Mutations in a minibinder against a Chloroflexota oxidase-domain protein

A tryptophan on a beta strand marked the binding site, with further strands, loops and an arginine-bearing helix nearby. The target was a pyridoxamine 5'-phosphate oxidase putative domain-containing protein from a Chloroflexota bacterium.

Target sequence: MPTLEQLEEQTKVAEELWMTTRRPDGGSASYPLWFVLDGQRLYILAAESSSEVSDVKQDSRVDVAIGAVDSPDRLAMIADVMEEESWVPMMIDLLQKKYAGAHAERMDRTSQAAQSGHVIIKLKPAE

Starting minibinder, 69 residues: MTLERLDARTDPAARAALERFARSMPRPPADGTGPYTIELYRDADGDLVAIITDEYDGRPIYYRPARRR

The predicted pose of the binder on its target:
């Protein structure tokens, strides 16, 4: 398996990551997500009530594919849900810098939705 | 990835699988009130894959149910 360091350049330019979680039924789900890379960590803004948040709270082990859901370059990561709402405005600022130029309408919807009920999923490399 | 589309209207096994998954599927968005498209496929290994798309946003979730016991 590659490391996030080995994939850093393609991660910086990728618009989406695909996070694969373990579902309560023993299956899996792969979610296409916007993200920010910082300090060898990936940060994802997500609704608190979303399936991806409940999945990672139940089992923090995730696989991450950068760019395409079927990419062979996958990262084994551990998800930590950051519940503190004070981080959300800073996350929105970072997302606007990355995505608002090409995705202004979606970014506006994201900012509006994030006024309440949102958390940040922090992904770090599995040992 | 190679996926073969299944038609739950004409394939009883596909219909049964879809009915089994209904309560365990992930939902986009968080409140789950929007209309969704659910398409069932089989991958190259013969395993089921459901693609769940929020009609509002168009972004798919890929769901691989656990094998039946």
């Amino acid at each position: 398996m590659p490391t996030l360091e080995q994939l850093e350049e393609q991660t910086k330019v990728a618009e989406e990551l695909w996070m694969t979680t373990r579902r309560p039924d023993g299956g899996s789900a792969s979610y296409p997500l916007w993200f920010v890379l910082d300090g060898q960590r990936l940060y994802i803004l997500a609704a608190e009530s979303s399936s991806e948040v409940s999945d990672v709270k139940q089992d923090s082990r995730v696989d991450v594919a950068i760019g395409a859901v079927d990419s062979p370059d996958r990262l084994a990561m551990i998800a930590d849900v950051m519940e503190e709402e004070s981080w959300v405005p800073m996350m929105i600022d970072l997302l606007q810098k990355k995505y608002a130029g090409a995705h202004a309408e979606r970014m506006d919807r994201t900012s509006q939705a994030a006024q309440s009920g949102h958390v940040i999923i922090k992904l770090k490399p599995a040992e | 990835m190679t996926l073969e589309r299944l038609d739950a209207r004409t394939d009883p096994a596909a219909r049964a699988a879809l009915e089994r998954f209904a309560r365990s599927m992930p939902r986009p968005p968080a409140d789950g009130t929007g209309p969704y498209t659910i398409e069932l496929y089989r991958d190259a290994d013969g395993d089921l894959v459901a693609i769940i798309t929020d009609e509002y946003d168009g972004r798919p979730i890929y769901y691989r149910p656990a094998r039946r016991r």

Every structure and binding effect described here was computed, and none was measured. In the starting model, the binder's fourth strand paired with a target strand through backbone hydrogen bonds, from binder Tyr62 to target Ser30 and from binder Arg64 to target Ser28. Binder loops supplied further contacts. Each variant was made from, and compared with, the best design up to that point, called the baseline.

1. Phenylalanine in place of Met1, at the binder's N-terminus, was predicted to diminish binding sharply. The methionine had rested against target Asp70 and shared a backbone hydrogen bond with it, whereas phenylalanine only grazed that residue. Binder Ala66 also lost contact with target Asp25. A rigid ring may have fitted this target loop less well than a flexible chain.

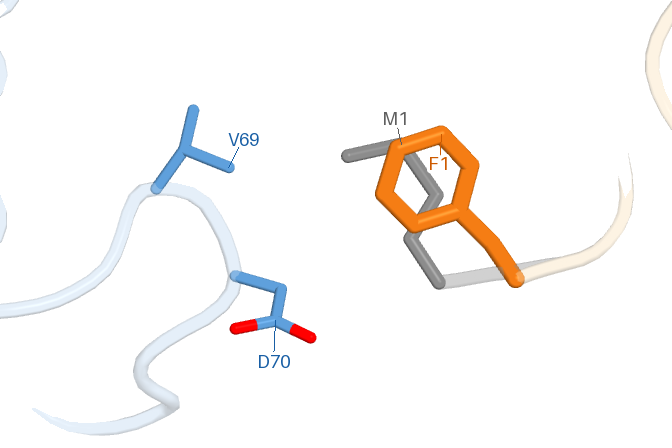
Phenylalanine (orange) in place of Met1 (gray), with target Val69 and Asp70 in blue. Here and below, any dashes link polar atoms that lie close in one sampled model; the description keeps to bonds found in a majority of the models.

2. With glutamine in place of Arg64, on the fourth strand, the variant was expected to be a weaker binder. The backbone pairing with target Ser28 survived, although binder Arg59 lost its hydrogen bond to the backbone of target Pro32. The mutation removed a positive charge, but the contacts at position 64 itself did not explain the decline.

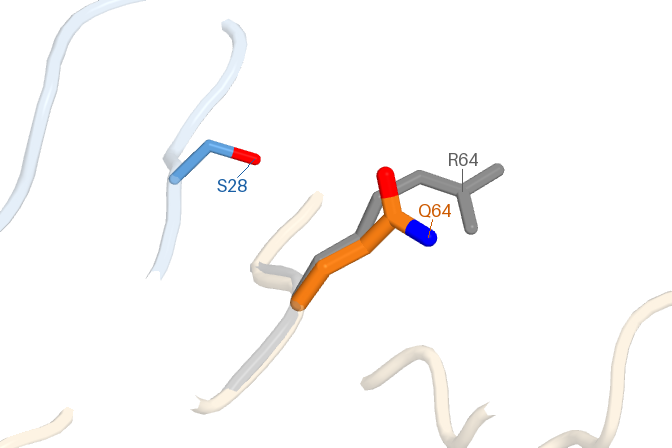
Glutamine in place of Arg64, shown with target Ser28.

3. Arginine in place of Tyr63, on the same strand, was predicted to diminish binding greatly. The tyrosine had lain against target Arg23 and Asp25 and hydrogen-bonded to the aspartate. The variant could not be placed reliably on the target. Losing the ring and putting a positive charge beside target Arg23 were both plausible causes.

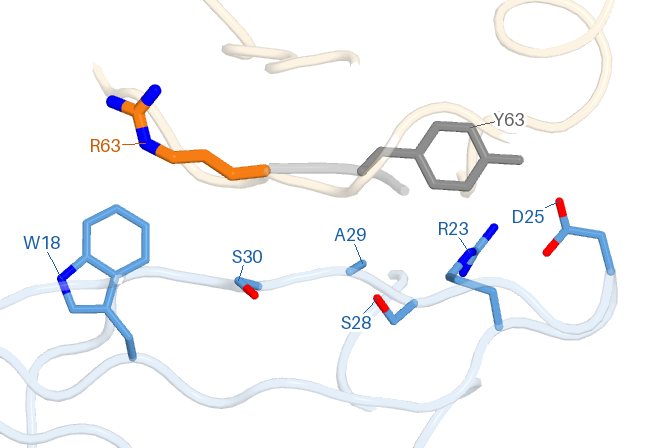
Arginine in place of Tyr63, overlaid on the baseline pose, with target residues including Arg23, Asp25 and Ala29.

4. Proline in place of Ala66, in the loop after the fourth strand, was predicted to boost binding. Alanine had touched target Asp25 and Gly26, and proline reached Gly27 as well. Its ring probably fitted closely against the exposed glycine backbone while stiffening the binder's tail. This variant became the baseline.

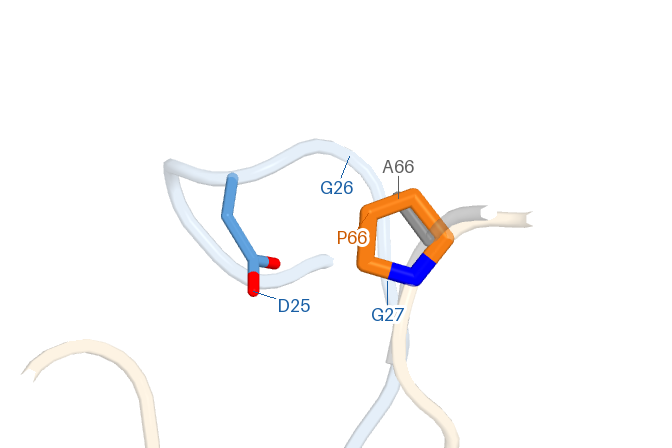
Proline in place of Ala66, with target Asp25, Gly26 and Gly27.

5. Serine in place of Pro60 and valine in place of Ile61, both on the fourth strand, gave a variant expected to be a stronger binder. Position 60 still only brushed the target, and valine met target Tyr31 as isoleucine had. Elsewhere, binder Pro29 settled against target Tyr31, Pro32 and Leu33, while binder Arg59 lost a salt bridge to target Glu16. The new nonpolar contact may have outweighed that loss, though neither mutation could be credited alone. Both were carried forward.

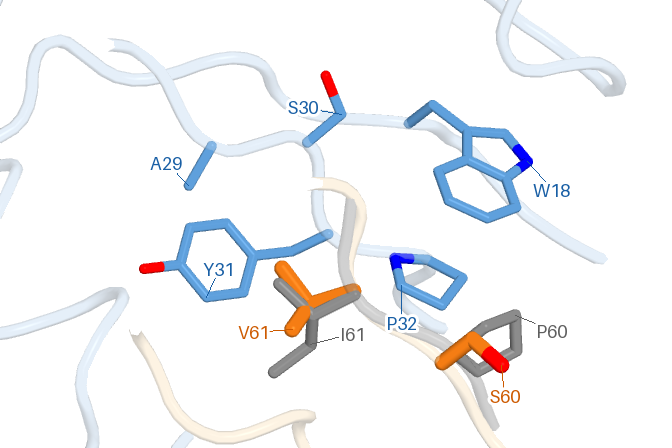
Serine in place of Pro60 and valine in place of Ile61, with target Trp18 and Ala29 through Pro32.

6. Aspartate in place of Ser24 together with alanine in place of Met25, in a binder loop, was predicted to diminish binding. Aspartate kept the backbone hydrogen bond to target Arg23 but gave up serine's contact with target Asp25. Position 25 stayed marginal to the interface, and binder Tyr56 parted from target Arg109. The lost contacts might have accounted for the result, but the two mutations were not separated.

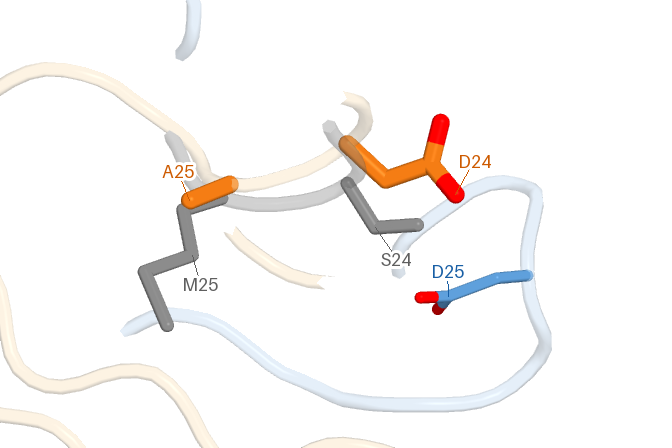
Aspartate in place of Ser24 and alanine in place of Met25, with target Asp25.

7. A variant with isoleucine in place of Val61 and tryptophan in place of Tyr62 was expected to be a weaker binder. Both strand positions kept their target partners: Tyr31 for position 61, and Trp18, Val69 and the Ser30 backbone for position 62. Binder Pro29, however, came away from target Tyr31, Pro32 and Leu33. Extra bulk on the strand may have kept that loop from settling.

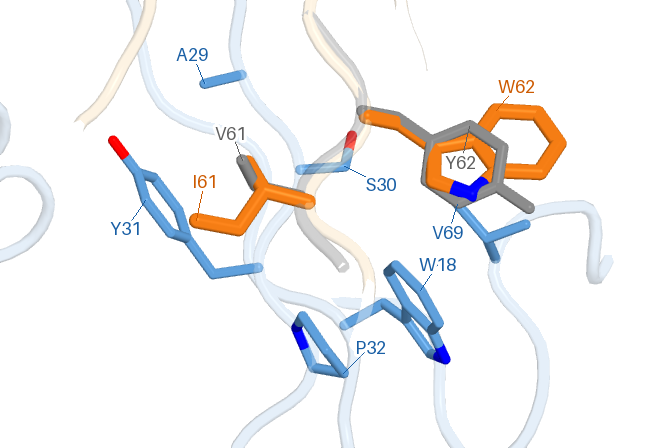
Isoleucine in place of Val61 and tryptophan in place of Tyr62, with target residues including Trp18, Tyr31 and Val69.

8. Asparagine in place of Pro29, combined with tryptophan in place of Arg59, was predicted to diminish binding. On the strand, tryptophan removed a like-charge pairing with target Arg106 and lay against that residue, Pro32, Leu33 and Trp34. Binder Ala30 gained a backbone hydrogen bond to target Ser49, and binder Asp57 a salt bridge to target Arg109. Asparagine, though, found no lasting partner, so losing the proline's nonpolar contacts may have cost more than these gains returned.

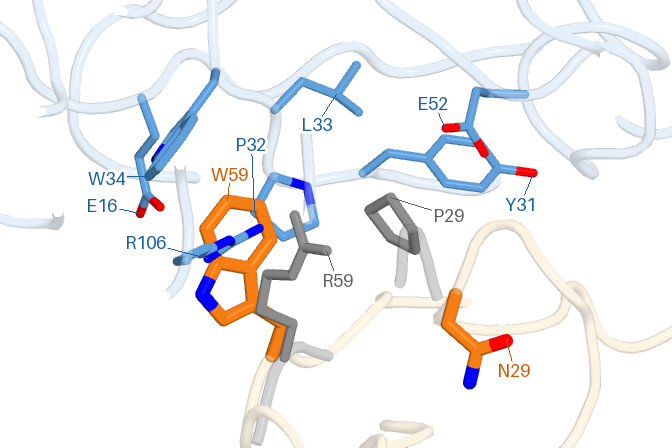
Asparagine in place of Pro29 and tryptophan in place of Arg59, with target residues including Tyr31 through Trp34 and Arg106.

9. With tyrosine in place of Val61 and tryptophan in place of Tyr63, the design was expected to be a much weaker binder. Tryptophan still leaned on target Arg23 but lost both the contact and the hydrogen bond with Asp25, plausibly for want of a hydroxyl. Position 61 stayed against target Tyr31. The larger side chains may also have crowded the binder loop, since Pro26 left target Ala29 and Pro29 left target Tyr31 and Pro32.

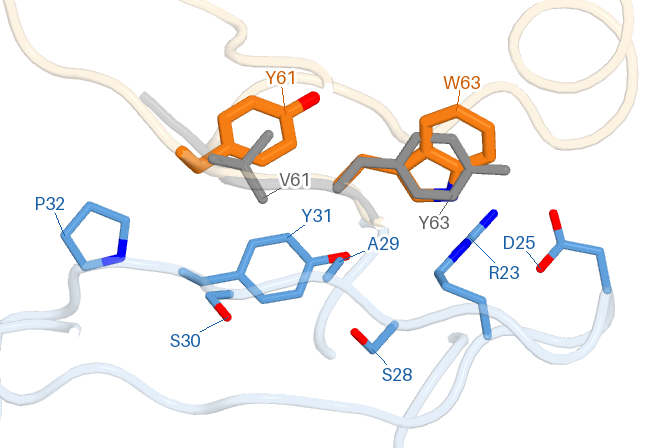
Tyrosine in place of Val61 and tryptophan in place of Tyr63, with target residues including Arg23, Asp25 and Tyr31.

10. Leucine in place of Phe21, aspartate in place of Ser24 and leucine in place of Asp31 were together predicted to boost binding. Binder Asp31 had only skimmed the target helix. Leucine at that loop position lay against target Arg106 and Arg109, whose long stems offer nonpolar surface, and made a backbone hydrogen bond to Arg109. Binder Asp24 kept the backbone bond to target Arg23 and added a salt bridge absent in variant 6. Position 21, in the first helix, had no persistent contact before or after. Binder Arg20 gained a salt bridge to target Asp25 and binder Arg27 a hydrogen bond to the target Ser49 backbone, while binder Pro26 left target Tyr31. Individual shares were unknown, and all three mutations entered the baseline.

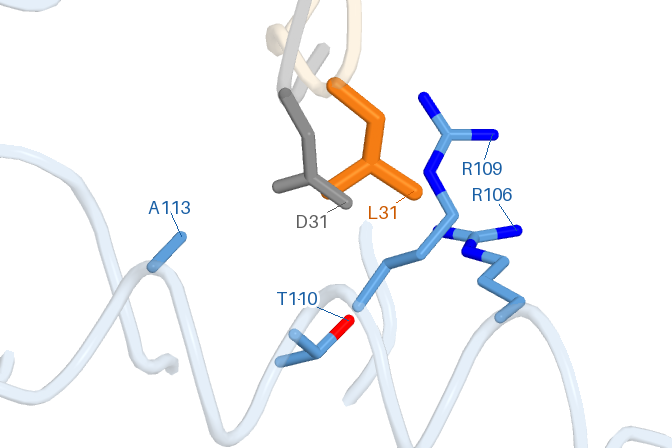
Leucine in place of Asp31, with target Arg106, Arg109, Thr110 and Ala113.

11. Isoleucine in place of Leu31 and proline in place of Arg64 were predicted to diminish binding severely. The former residues had engaged the target helix and the target Ser28 backbone, respectively, and the variant yielded no trustworthy binding arrangement. Proline lacks an amide hydrogen and probably disrupted strand pairing, although isoleucine could have contributed.

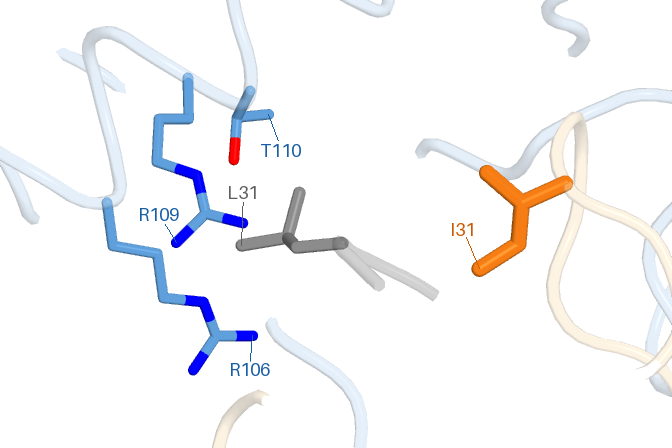
Isoleucine in place of Leu31, overlaid on the baseline pose, with target Arg106, Arg109 and Thr110.

12. Leucine in place of Met25 plus glutamine in place of Arg64 produced a variant expected to be a far weaker binder. Position 25 remained peripheral, and glutamine preserved the pairing with target Ser28. Binder Pro26 regained target Tyr31, but binder Arg20 lost its salt bridge to target Asp25. The direction agreed with variant 2, though the contacts did not clearly explain the size.

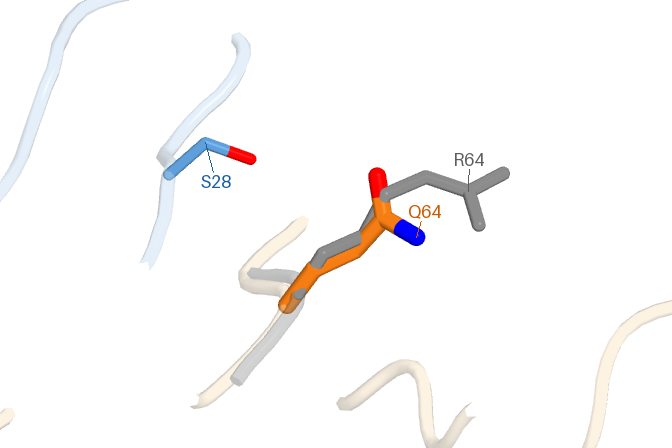
Glutamine in place of Arg64, beside target Ser28.

13. Alanine in place of Pro29 with lysine in place of Arg64 was predicted to diminish binding. Alanine abandoned target Tyr31, Pro32 and Leu33 for a faint contact with Glu52, while lysine kept the charge and strand pairing. Binder Arg27 lost target Ser49 and binder Leu31 lost target Arg106, although binder Pro26 recovered target Tyr31. These shifts suggested that the proline had helped shape the whole loop.

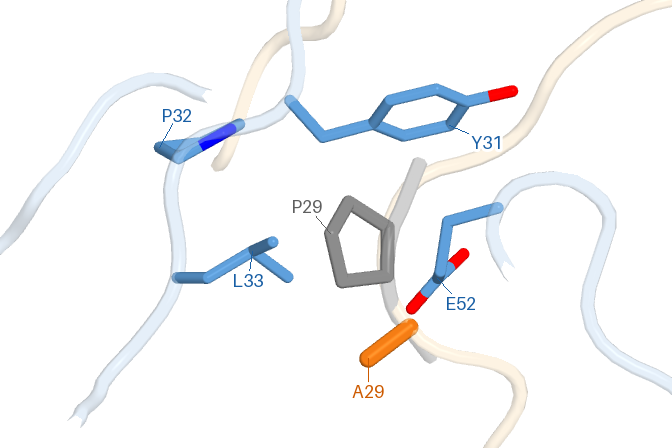
Alanine in place of Pro29, with target Tyr31, Pro32, Leu33 and Glu52.

14. Carrying methionine in place of Tyr63, the design was expected to be a much weaker binder. Methionine touched target Ala29 instead of Arg23 and Asp25. The salt bridges from binder Arg20 and Asp24 disappeared, as did the contact between binder Pro26 and target Arg23. The tyrosine's ring and hydroxyl thus appeared to organize this charged cluster.

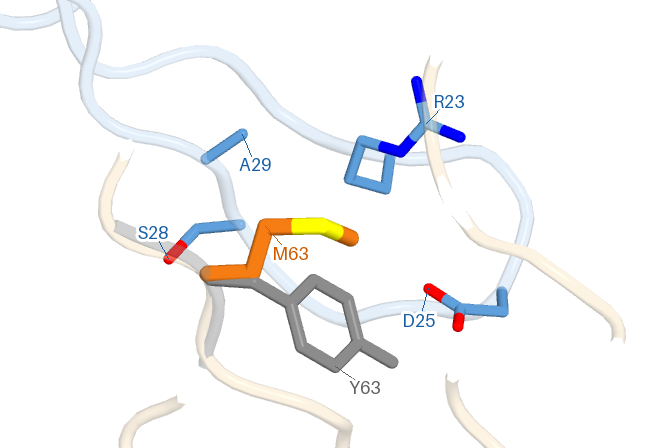
Methionine in place of Tyr63, with target Arg23, Asp25, Ser28 and Ala29.

15. Proline in place of Val61 was predicted to diminish binding steeply. Valine had sat against target Tyr31, whereas the variant's position on the target was uncertain. Beta-branched residues favor strands, and proline likely distorted this one just beside its pairing with target Ser30.

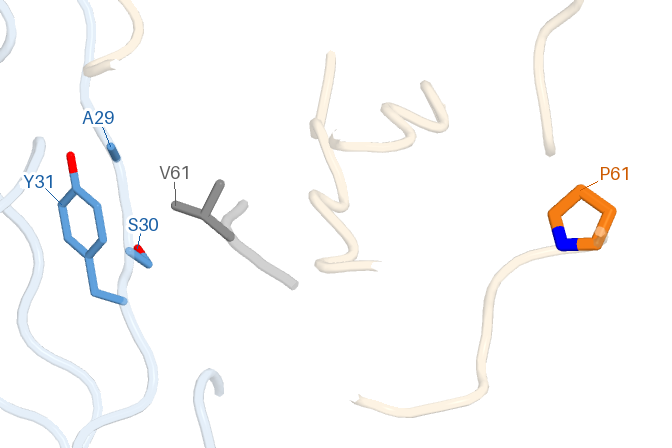
Proline in place of Val61, overlaid on the baseline pose, with target Ala29, Ser30 and Tyr31.

16. Asparagine in place of Asp24, valine in place of Tyr62 and glycine in place of Arg64 made a variant expected to be a far weaker binder. All three positions kept their backbone hydrogen bonds, but neutral asparagine lost the salt bridge to target Arg23, and valine no longer reached target Trp18 and Val69. Binder Met1 and Arg20 also released target Asp70 and Asp25, respectively. New backbone bonds from binder Gly64 and Pro65 to target Ser28, and a salt bridge from binder Arg67 to target Asp63, apparently did not compensate.

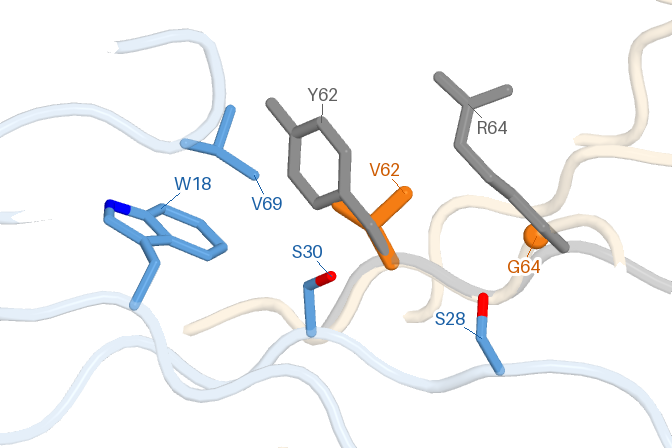
Valine in place of Tyr62 and glycine in place of Arg64, with target Trp18, Ser28, Ser30 and Val69.

The best design was variant 10, which carried Leu21, Asp24, Leu31, Ser60, Val61 and Pro66. It was expected to be a much stronger binder than the starting design, and its interface was modelled with confidence.

Final sequence: MTLERLDARTDPAARAALERLARDMPRPPALGTGPYTIELYRDADGDLVAIITDEYDGRSVYYRPPRRR

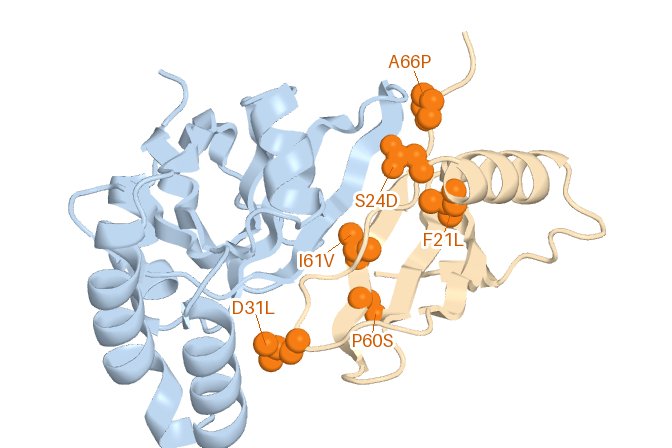
The final complex, with the target pale blue, the binder pale orange and side chains differing from the start as orange spheres.

For this target, the predictions favored a binder strand paired with target Ser28 and Ser30. Along it they favored compact valine at 61 against target Tyr31, tyrosine at 62 over target Trp18 and Val69, and especially tyrosine at 63 against target Arg23 and Asp25. Arginine was preferred at 64 for reasons the contacts left unclear, and proline at 66 suited the target's paired glycines.

Around that strand, the models favored methionine at 1 beside target Asp70. On evidence from combined mutations, they also favored proline at 29 on target Tyr31 through Leu33, leucine at 31 against the target helix's arginines, and binder Arg20 and Asp24 opposite target Asp25 and Arg23. They argued against proline at 61 or 64, larger side chains at 61 through 63, and giving up the Pro29 contacts, even for new ones elsewhere.